Mutational analysis of a minibinder designed against an N-acetyltransferase

The target was an N-acetyltransferase from Yersiniaceae, with the sequence: MSEAAVRVRRAQAEDYPQILALQHANVRDNLSPAERRQGFIVSALDNAQLTRINQALGVLVAVQDERVIGFVCLSPTHFTPRPPVVDTLLQVKNRHYFRNKPMSTQRLFLYGPVCVDHGWRGKGVLKQLYQGVQTFTRDRYDSGIAFIDNSNPHSLAAHVDGLGMTDIAGFTCNNRGYQMVAFAAG

The starting minibinder had the sequence: SYTLNAELPAEFDIEGETRLLKAYVYAPYSEADIGKPREVRVYAGYRGRLYSARVLLRLERPR

Modelled complex:
């Protein structure tokens, strides 16, 4: 039996159970300390939130044999409600440049959360999701931005060292440290 | 037609052990399915990975 290739596409409602299940398996509190060193997410979206995000900009899935093995959420910067860390990110970006232009002058979107099934780690799934994000956003946006909790160095390394995103600046929100990263949309 | 979009407990075989996990399901169905057992695929996550299982459910007309 041949193994089907991984492909990236926009999520549909029938994908949401797999997205929710995979997300649940990767929330920090549901992982051992050893598993957390491979990356984690801090909060969990519900079905209604996934629907709203997918409608506002998009949710992408990486799929193999009808199985969701990874996903990423993309939001416009005006998407509400927003957690305080996003408001802080959007304020901090106003003091920074990306690709020799002030970030405040760019059409920006928010990247994240992102999640890859642990059985598929190290097999290029994150890169395929990232390439899908760039193709999906290049006509409407200039750059994507994200924040990565300083307690999650695996995620920072995967995005900066692995994908070539730019580490722009550190910032603090509610006594937690984060790194702002940015990348070109297309 | 109708859609089941729900969470329910379900059993999964993981590494040789049966575990009861919160499962997620999306299943379209029709009038012909109402009141009859139907096998549906459900999904759960455990320790960073996605699992699926099949369960028999009796689907009902939505309220």

All structures and effects on binding described here came from a structure prediction model, and are presumably reasonable estimates rather than measurements.

The first candidate, with threonine in place of the binder's Arg47 and leucine in place of Gly48, was a far poorer predicted binder than the starting design, which served as the baseline. In the original loop, Arg47 formed a salt bridge with target Glu35, while the Gly48 backbone hydrogen-bonded to target Ala25, Asn26 and His118. The candidate could not be placed reliably, but threonine lacks the charge for that bridge, and leucine may have crowded the close backbone approach.

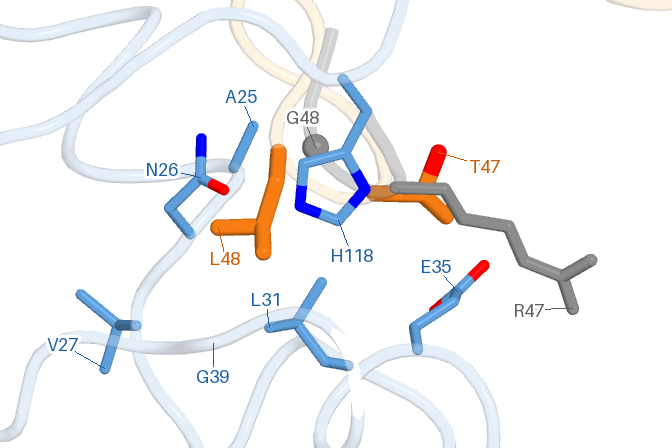
Leu48 and Thr47 overlaid on the baseline near target Ala25, Glu35 and His118, with old side chains gray, new ones orange and target residues blue. These views use one predicted model apiece and draw its polar contacts as dashes; the discussion ignores those that don't recur across predictions.

The second candidate carried isoleucine in place of both Val25 and Leu50, and histidine in place of Tyr46. Predicted affinity was much lower, and no dependable binding mode emerged. Val25 and Tyr46 had only grazed the target, whereas Leu50 lay against target Gln18, Ala21 and Arg67 and made backbone hydrogen bonds to Arg67 and Asp117. Isoleucine branches near the backbone and may have fitted there less well.

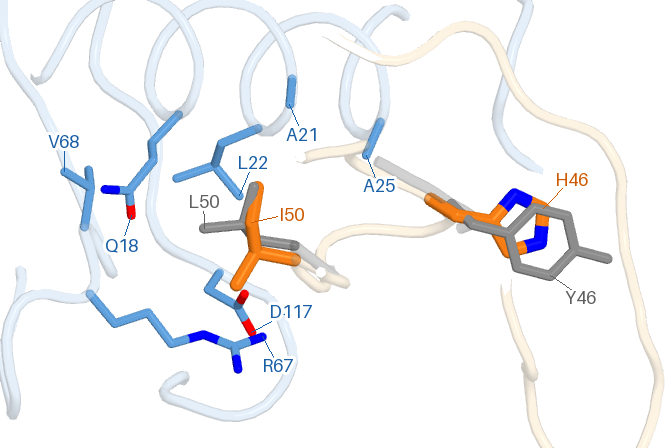
Ile50 and His46 overlaid on the baseline near target Gln18, Ala21, Ala25 and Arg67.

Isoleucine in place of Ala44, with histidine in place of Arg47, was predicted to destabilize the complex severely, leaving its arrangement uncertain. Ala44, on the third strand, had merely brushed target Ala21. Histidine is shorter than arginine and mostly uncharged, so loss of the salt bridge to target Glu35 was a plausible contributor.

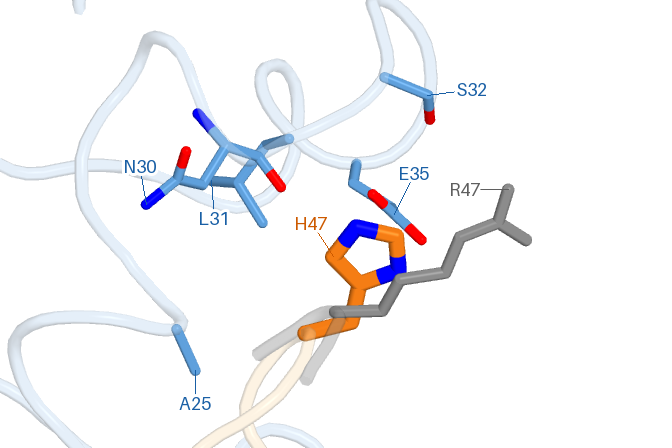
His47 overlaid on the baseline near target Leu31, Ser32 and Glu35.

With phenylalanine in place of Val25 and isoleucine in place of Tyr46, predicted binding was greatly reduced and the binder had no well-defined position. The original strand residues made only glancing contact with target Pro17 and Ala25, respectively, so the contacts did not explain the loss.

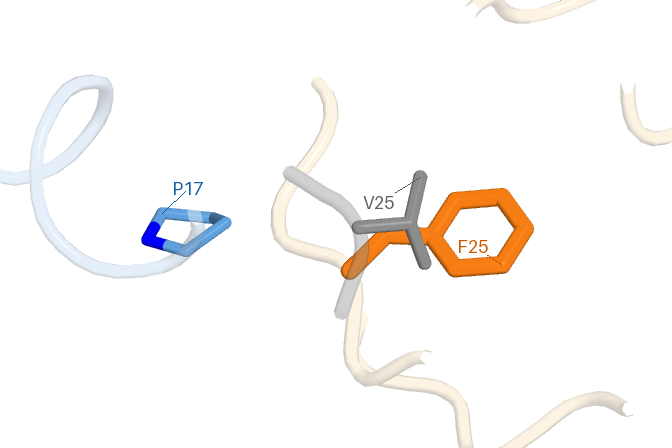
Phe25 overlaid on the baseline near target Pro17.

Arginine in place of Lys22 and lysine in place of Tyr24 were predicted to impair binding sharply. On the second strand, Lys22 had just reached target His24, while Tyr24 covered Pro17, Leu20 and Ala21 on a target helix. No reliable complex was obtained, but a charged lysine probably suited this nonpolar patch less well than an aromatic ring.

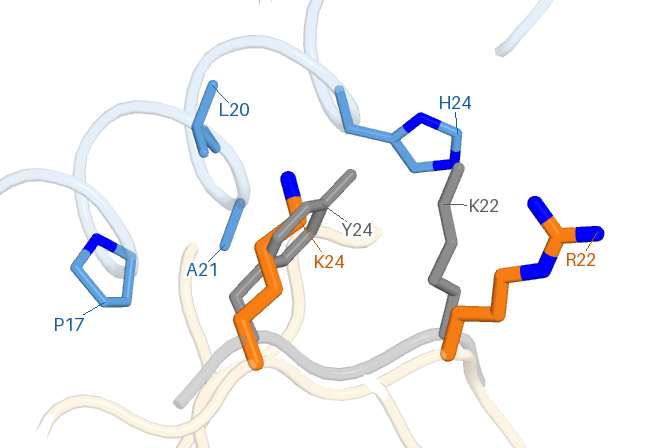
Lys24 and Arg22 overlaid on the baseline near target Pro17, Leu20, Ala21 and His24.

The next candidate had methionine in place of Tyr24 and isoleucine in place of Tyr43, and was a much poorer predicted binder. Both tyrosines had rested against target Pro17, with Tyr43 also meeting target Gln18. Aromatic faces pack well against proline rings, and the aliphatic replacements may have lost that fit, although their placement was uncertain.

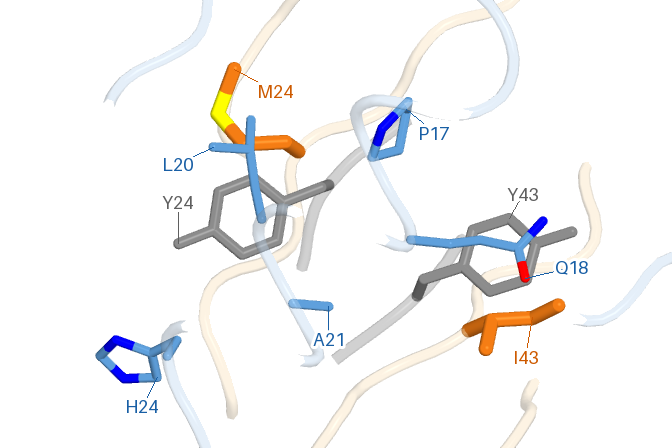
Ile43 and Met24 overlaid on the baseline near target Pro17, Gln18 and Leu20.

Phenylalanine in place of both Tyr24 and Tyr26 lowered predicted affinity steeply. Tyr26 had extended the contact of Tyr24 along the helix, lying over target Ala13, Glu14 and Pro17. The mutations removed only hydroxyl groups, neither of which had an identified hydrogen bond to the target, so the contacts offered no clear reason why the candidate lacked a convincing binding mode.

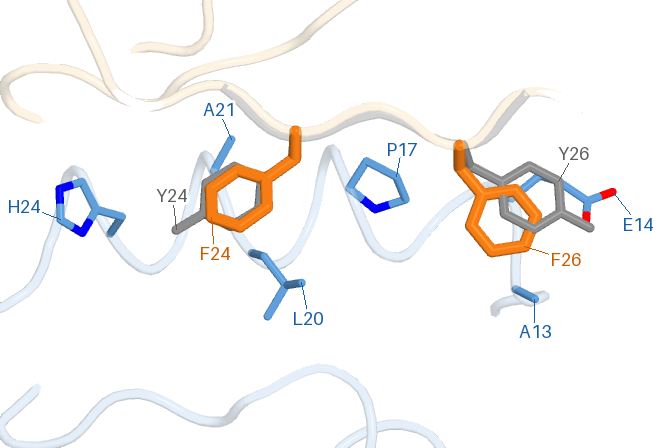
Phe26 and Phe24 overlaid on the baseline near target Ala13, Glu14, Pro17 and Leu20.

Histidine in place of Tyr43, together with tryptophan in place of both Ala44 and Leu50, was predicted to destabilize the complex greatly. Tyr43 and Leu50 had shared the surface around target Gln18, with Ala44 at the edge of target Ala21. The bulky tryptophans may have overfilled this region, though there was no trustworthy structure in which to check.

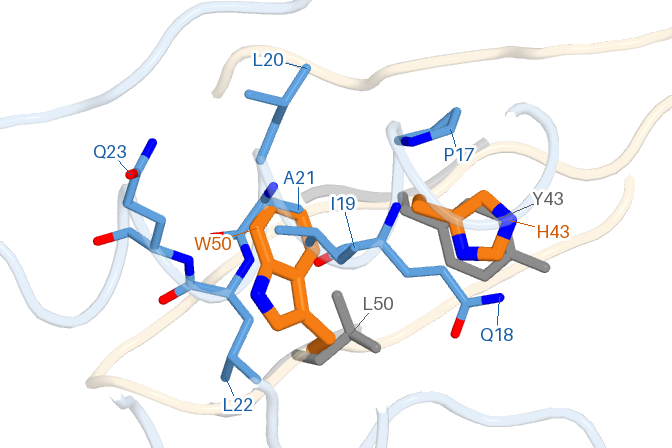
Trp50 and His43 overlaid on the baseline near target Pro17, Gln18 and Ala21.

Serine in place of Tyr26 and lysine in place of Pro28 were predicted to improve binding, and this candidate became the baseline. Pro28 had made no consistent contact, whereas Lys28 reached from the second strand to form a salt bridge with target Glu14. The smaller Ser26 touched only target Pro17, and binder Asn5 lost its hydrogen bond to target Asn47. The new charge pair may have outweighed these losses, but neither mutation was tested alone.

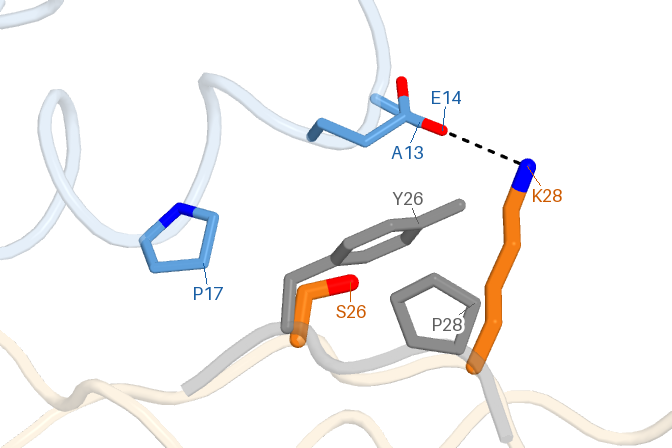
Serine in place of Tyr26 and lysine in place of Pro28, beside target Ala13, Glu14 and Pro17.

On this new baseline, leucine in place of Pro37 and aspartate in place of Arg54 greatly reduced predicted binding and left the binder's position unresolved. Neither Pro37, in a loop, nor Arg54, on the fourth strand, had consistently touched the target. The effect may therefore have been indirect, through the binder's fold or charge.

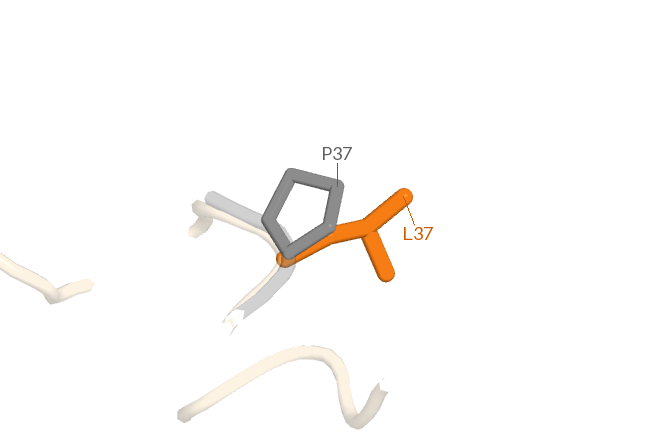
Leu37 overlaid on the baseline, with no target residue close enough to be drawn.

Tyrosine in place of Ser26, again with aspartate in place of Arg54, gave a far poorer predicted binder that could not be placed with confidence. Ser26 had contacted target Pro17, but tyrosine had occupied that site in the starting design, which made the charge reversal at position 54 the likelier cause.

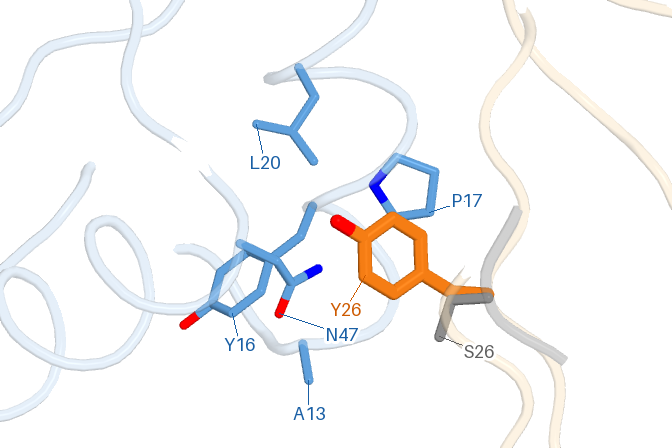
Tyr26 overlaid on the baseline near target Ala13, Tyr16 and Pro17.

The following candidate combined serine in place of Asn5 with tyrosine in place of Ser26 and aspartate in place of Arg54. Its predicted affinity was far below that of the baseline. Asn5, on the first strand, had by then only skimmed target Asn47, and shortening it did not recover a well-defined complex.

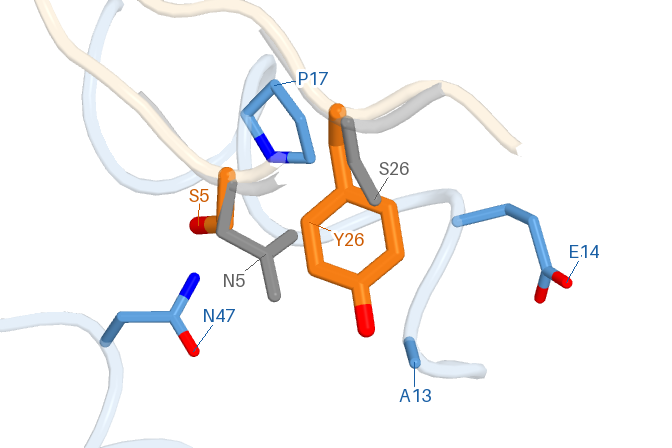
Tyr26 and Ser5 overlaid on the baseline near target Glu14, Pro17 and Asn47.

Asparagine in place of Glu11, alongside tyrosine in place of Ser26 and aspartate in place of Arg54, was also predicted to impair binding severely. Glu11, on the first strand, had no lasting target contact, and the binding mode was again uncertain. Every candidate carrying Asp54 had fared very poorly, which implicated that mutation without isolating it.

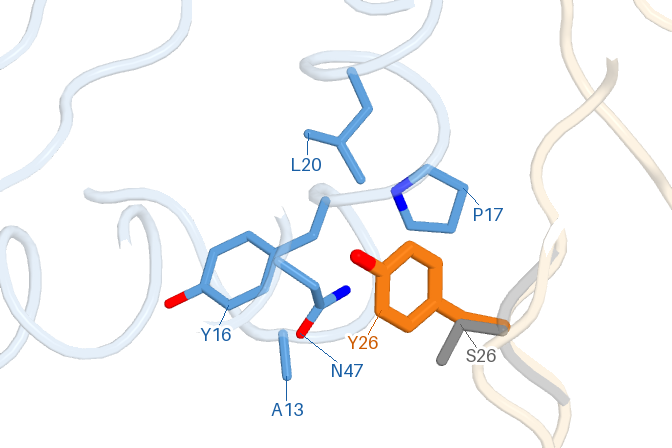
Tyr26 overlaid on the baseline near target Ala13, Pro17 and Leu20.

Phenylalanine in place of Tyr24, methionine in place of Val25 and tyrosine in place of Ser26 gave a better predicted binder, and all three were carried forward. Tyr26 again spanned target Ala13, Glu14 and Pro17, and binder Asn5 settled against target Asn47. Phe24 still covered target Pro17, Leu20 and Ala21 but lost the contact that tyrosine had been making with target His24. Met25, like valine, only grazed target Pro17. The broader packing at position 26 may have helped, though the contributions could not be separated.

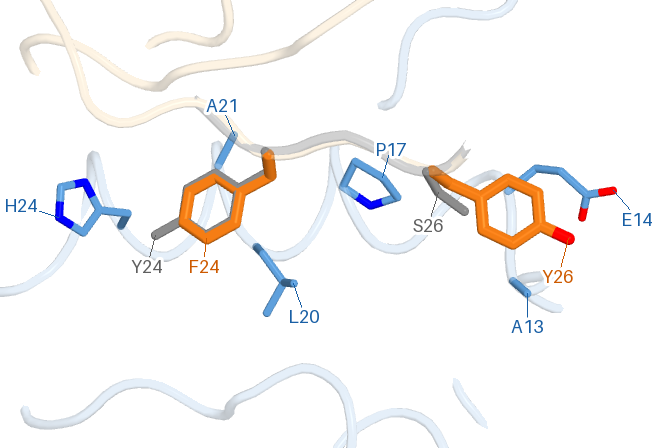
Phenylalanine in place of Tyr24 and tyrosine in place of Ser26, beside target Ala13, Glu14, Pro17 and Leu20.

With alanine in place of both Phe24 and Gly48, and aspartate in place of Ser52, predicted binding was much reduced. Ala24 reached target Pro17 but no longer Leu20 or Ala21, and binder Arg49 lost contact with target Gly119. Ala48 kept the backbone hydrogen bonds to target Ala25 and His118 and packed against the latter, but lost the bond to target Asn26. A new salt bridge from Asp52 to target Arg67 apparently did not compensate.

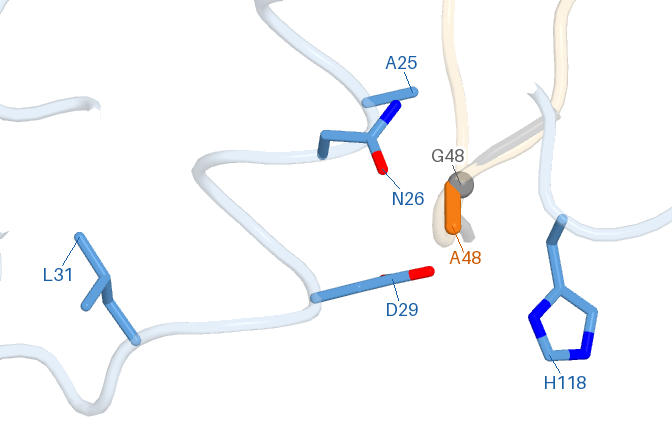
Alanine in place of Gly48, beside target Ala25, Asn26 and His118.

Tyrosine in place of Gly45 and glutamate in place of Ser52 were predicted to destabilize the complex greatly, and yielded no reliable arrangement. Ser52 had made no regular contact, while Gly45, on the third strand, lightly touched target Ala21 and Ala25. There may have been too little room for a ring between that strand and the target helix.

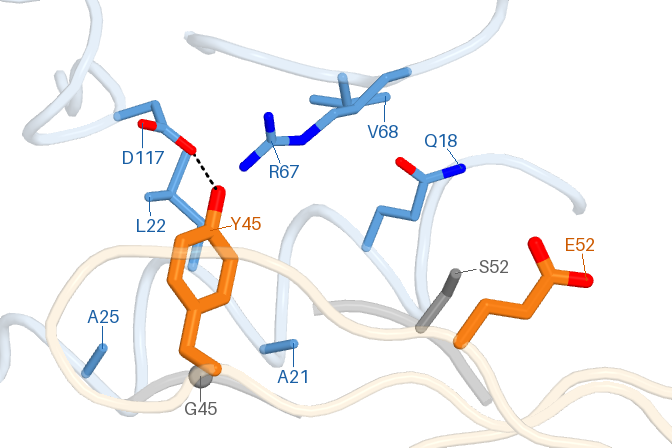
Tyrosine in place of Gly45 and glutamate in place of Ser52, beside target Ala21, Ala25 and Arg67.

With tyrosine in place of Phe24 and methionine in place of Leu50, predicted affinity was higher, and the candidate became the baseline. Tyr24 covered the same nonpolar patch as phenylalanine. Met50, on the fourth strand, kept leucine's packing and backbone hydrogen bonds and also lay against target Arg67, a contact that Leu50 had made at the start but since lost. Binder Asn5 regained its hydrogen bond to target Asn47. The flexible, unbranched methionine may have fitted this site better, although either mutation could have supplied the gain.

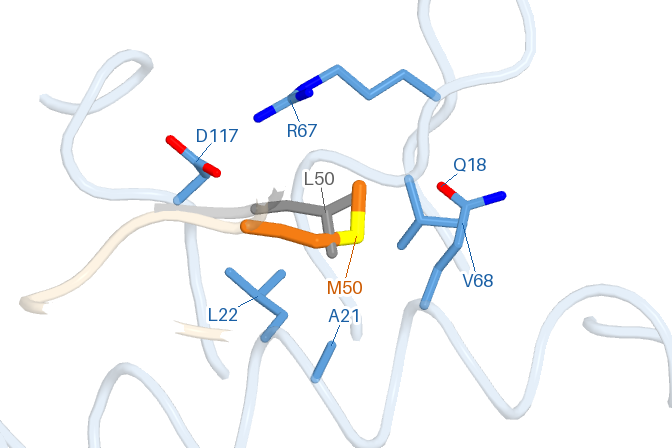
Methionine in place of Leu50, beside target Gln18, Ala21, Arg67 and Asp117.

Phenylalanine in place of Tyr24 and glutamine in place of Lys28 gave a poorer predicted binder, so the baseline was retained. Phe24 kept the contacts with target Pro17, Leu20 and Ala21 and added target His24. Lys28 no longer held a consistent salt bridge in this baseline, and Gln28 made no lasting contact either, leaving the decline unexplained by the contacts.

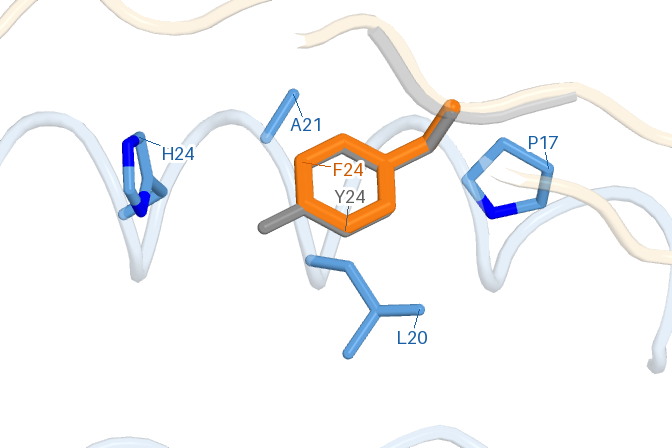
Phenylalanine in place of Tyr24, beside target Pro17, Leu20, Ala21 and His24.

The best design, a far better predicted binder than the start, carried methionine in place of Val25 and Leu50 and lysine in place of Pro28. Its interface was modelled with confidence, and its sequence was: SYTLNAELPAEFDIEGETRLLKAYMYAKYSEADIGKPREVRVYAGYRGRMYSARVLLRLERPR

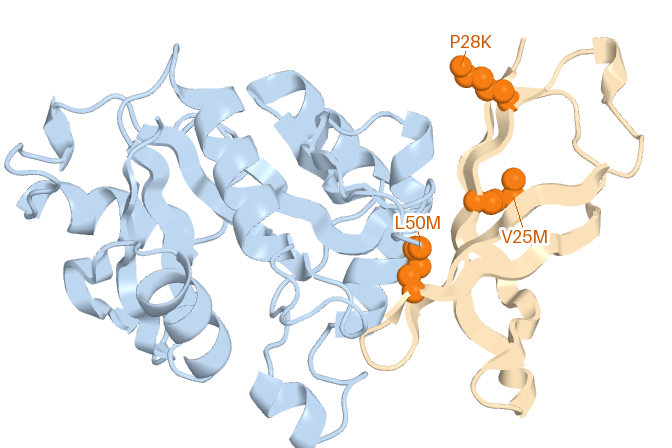
The final complex, with the target pale blue, the binder pale orange and the side chains that differ from the start as orange spheres.

Overall, the predictions favored tyrosines at binder positions 24, 26 and 43, surrounding target Pro17 and covering the helix from Ala13 to Ala21, although Phe24 and Ser26 each appeared in an improved candidate. In the loop, they favored Arg47 opposite target Glu35 and a glycine at position 48 for close backbone hydrogen bonding. Next to these, Arg49 lay against target Asp117 and Gly119, and a flexible nonpolar residue at position 50 against target Gln18, Ala21 and Arg67. Binder Asn5 and Lys22 added contacts with target Asn47 and His24, respectively, while Met25 and Lys28 accompanied predicted gains without a clear final role. Although they were tested only in combinations, the changes to avoid appeared to be nonaromatic residues at position 24, replacement of Tyr43, Tyr46 or Gly48, loss of the charge at 47, added bulk at 44 or 45, isoleucine or tryptophan at 50, and acidic residues at 52 or 54.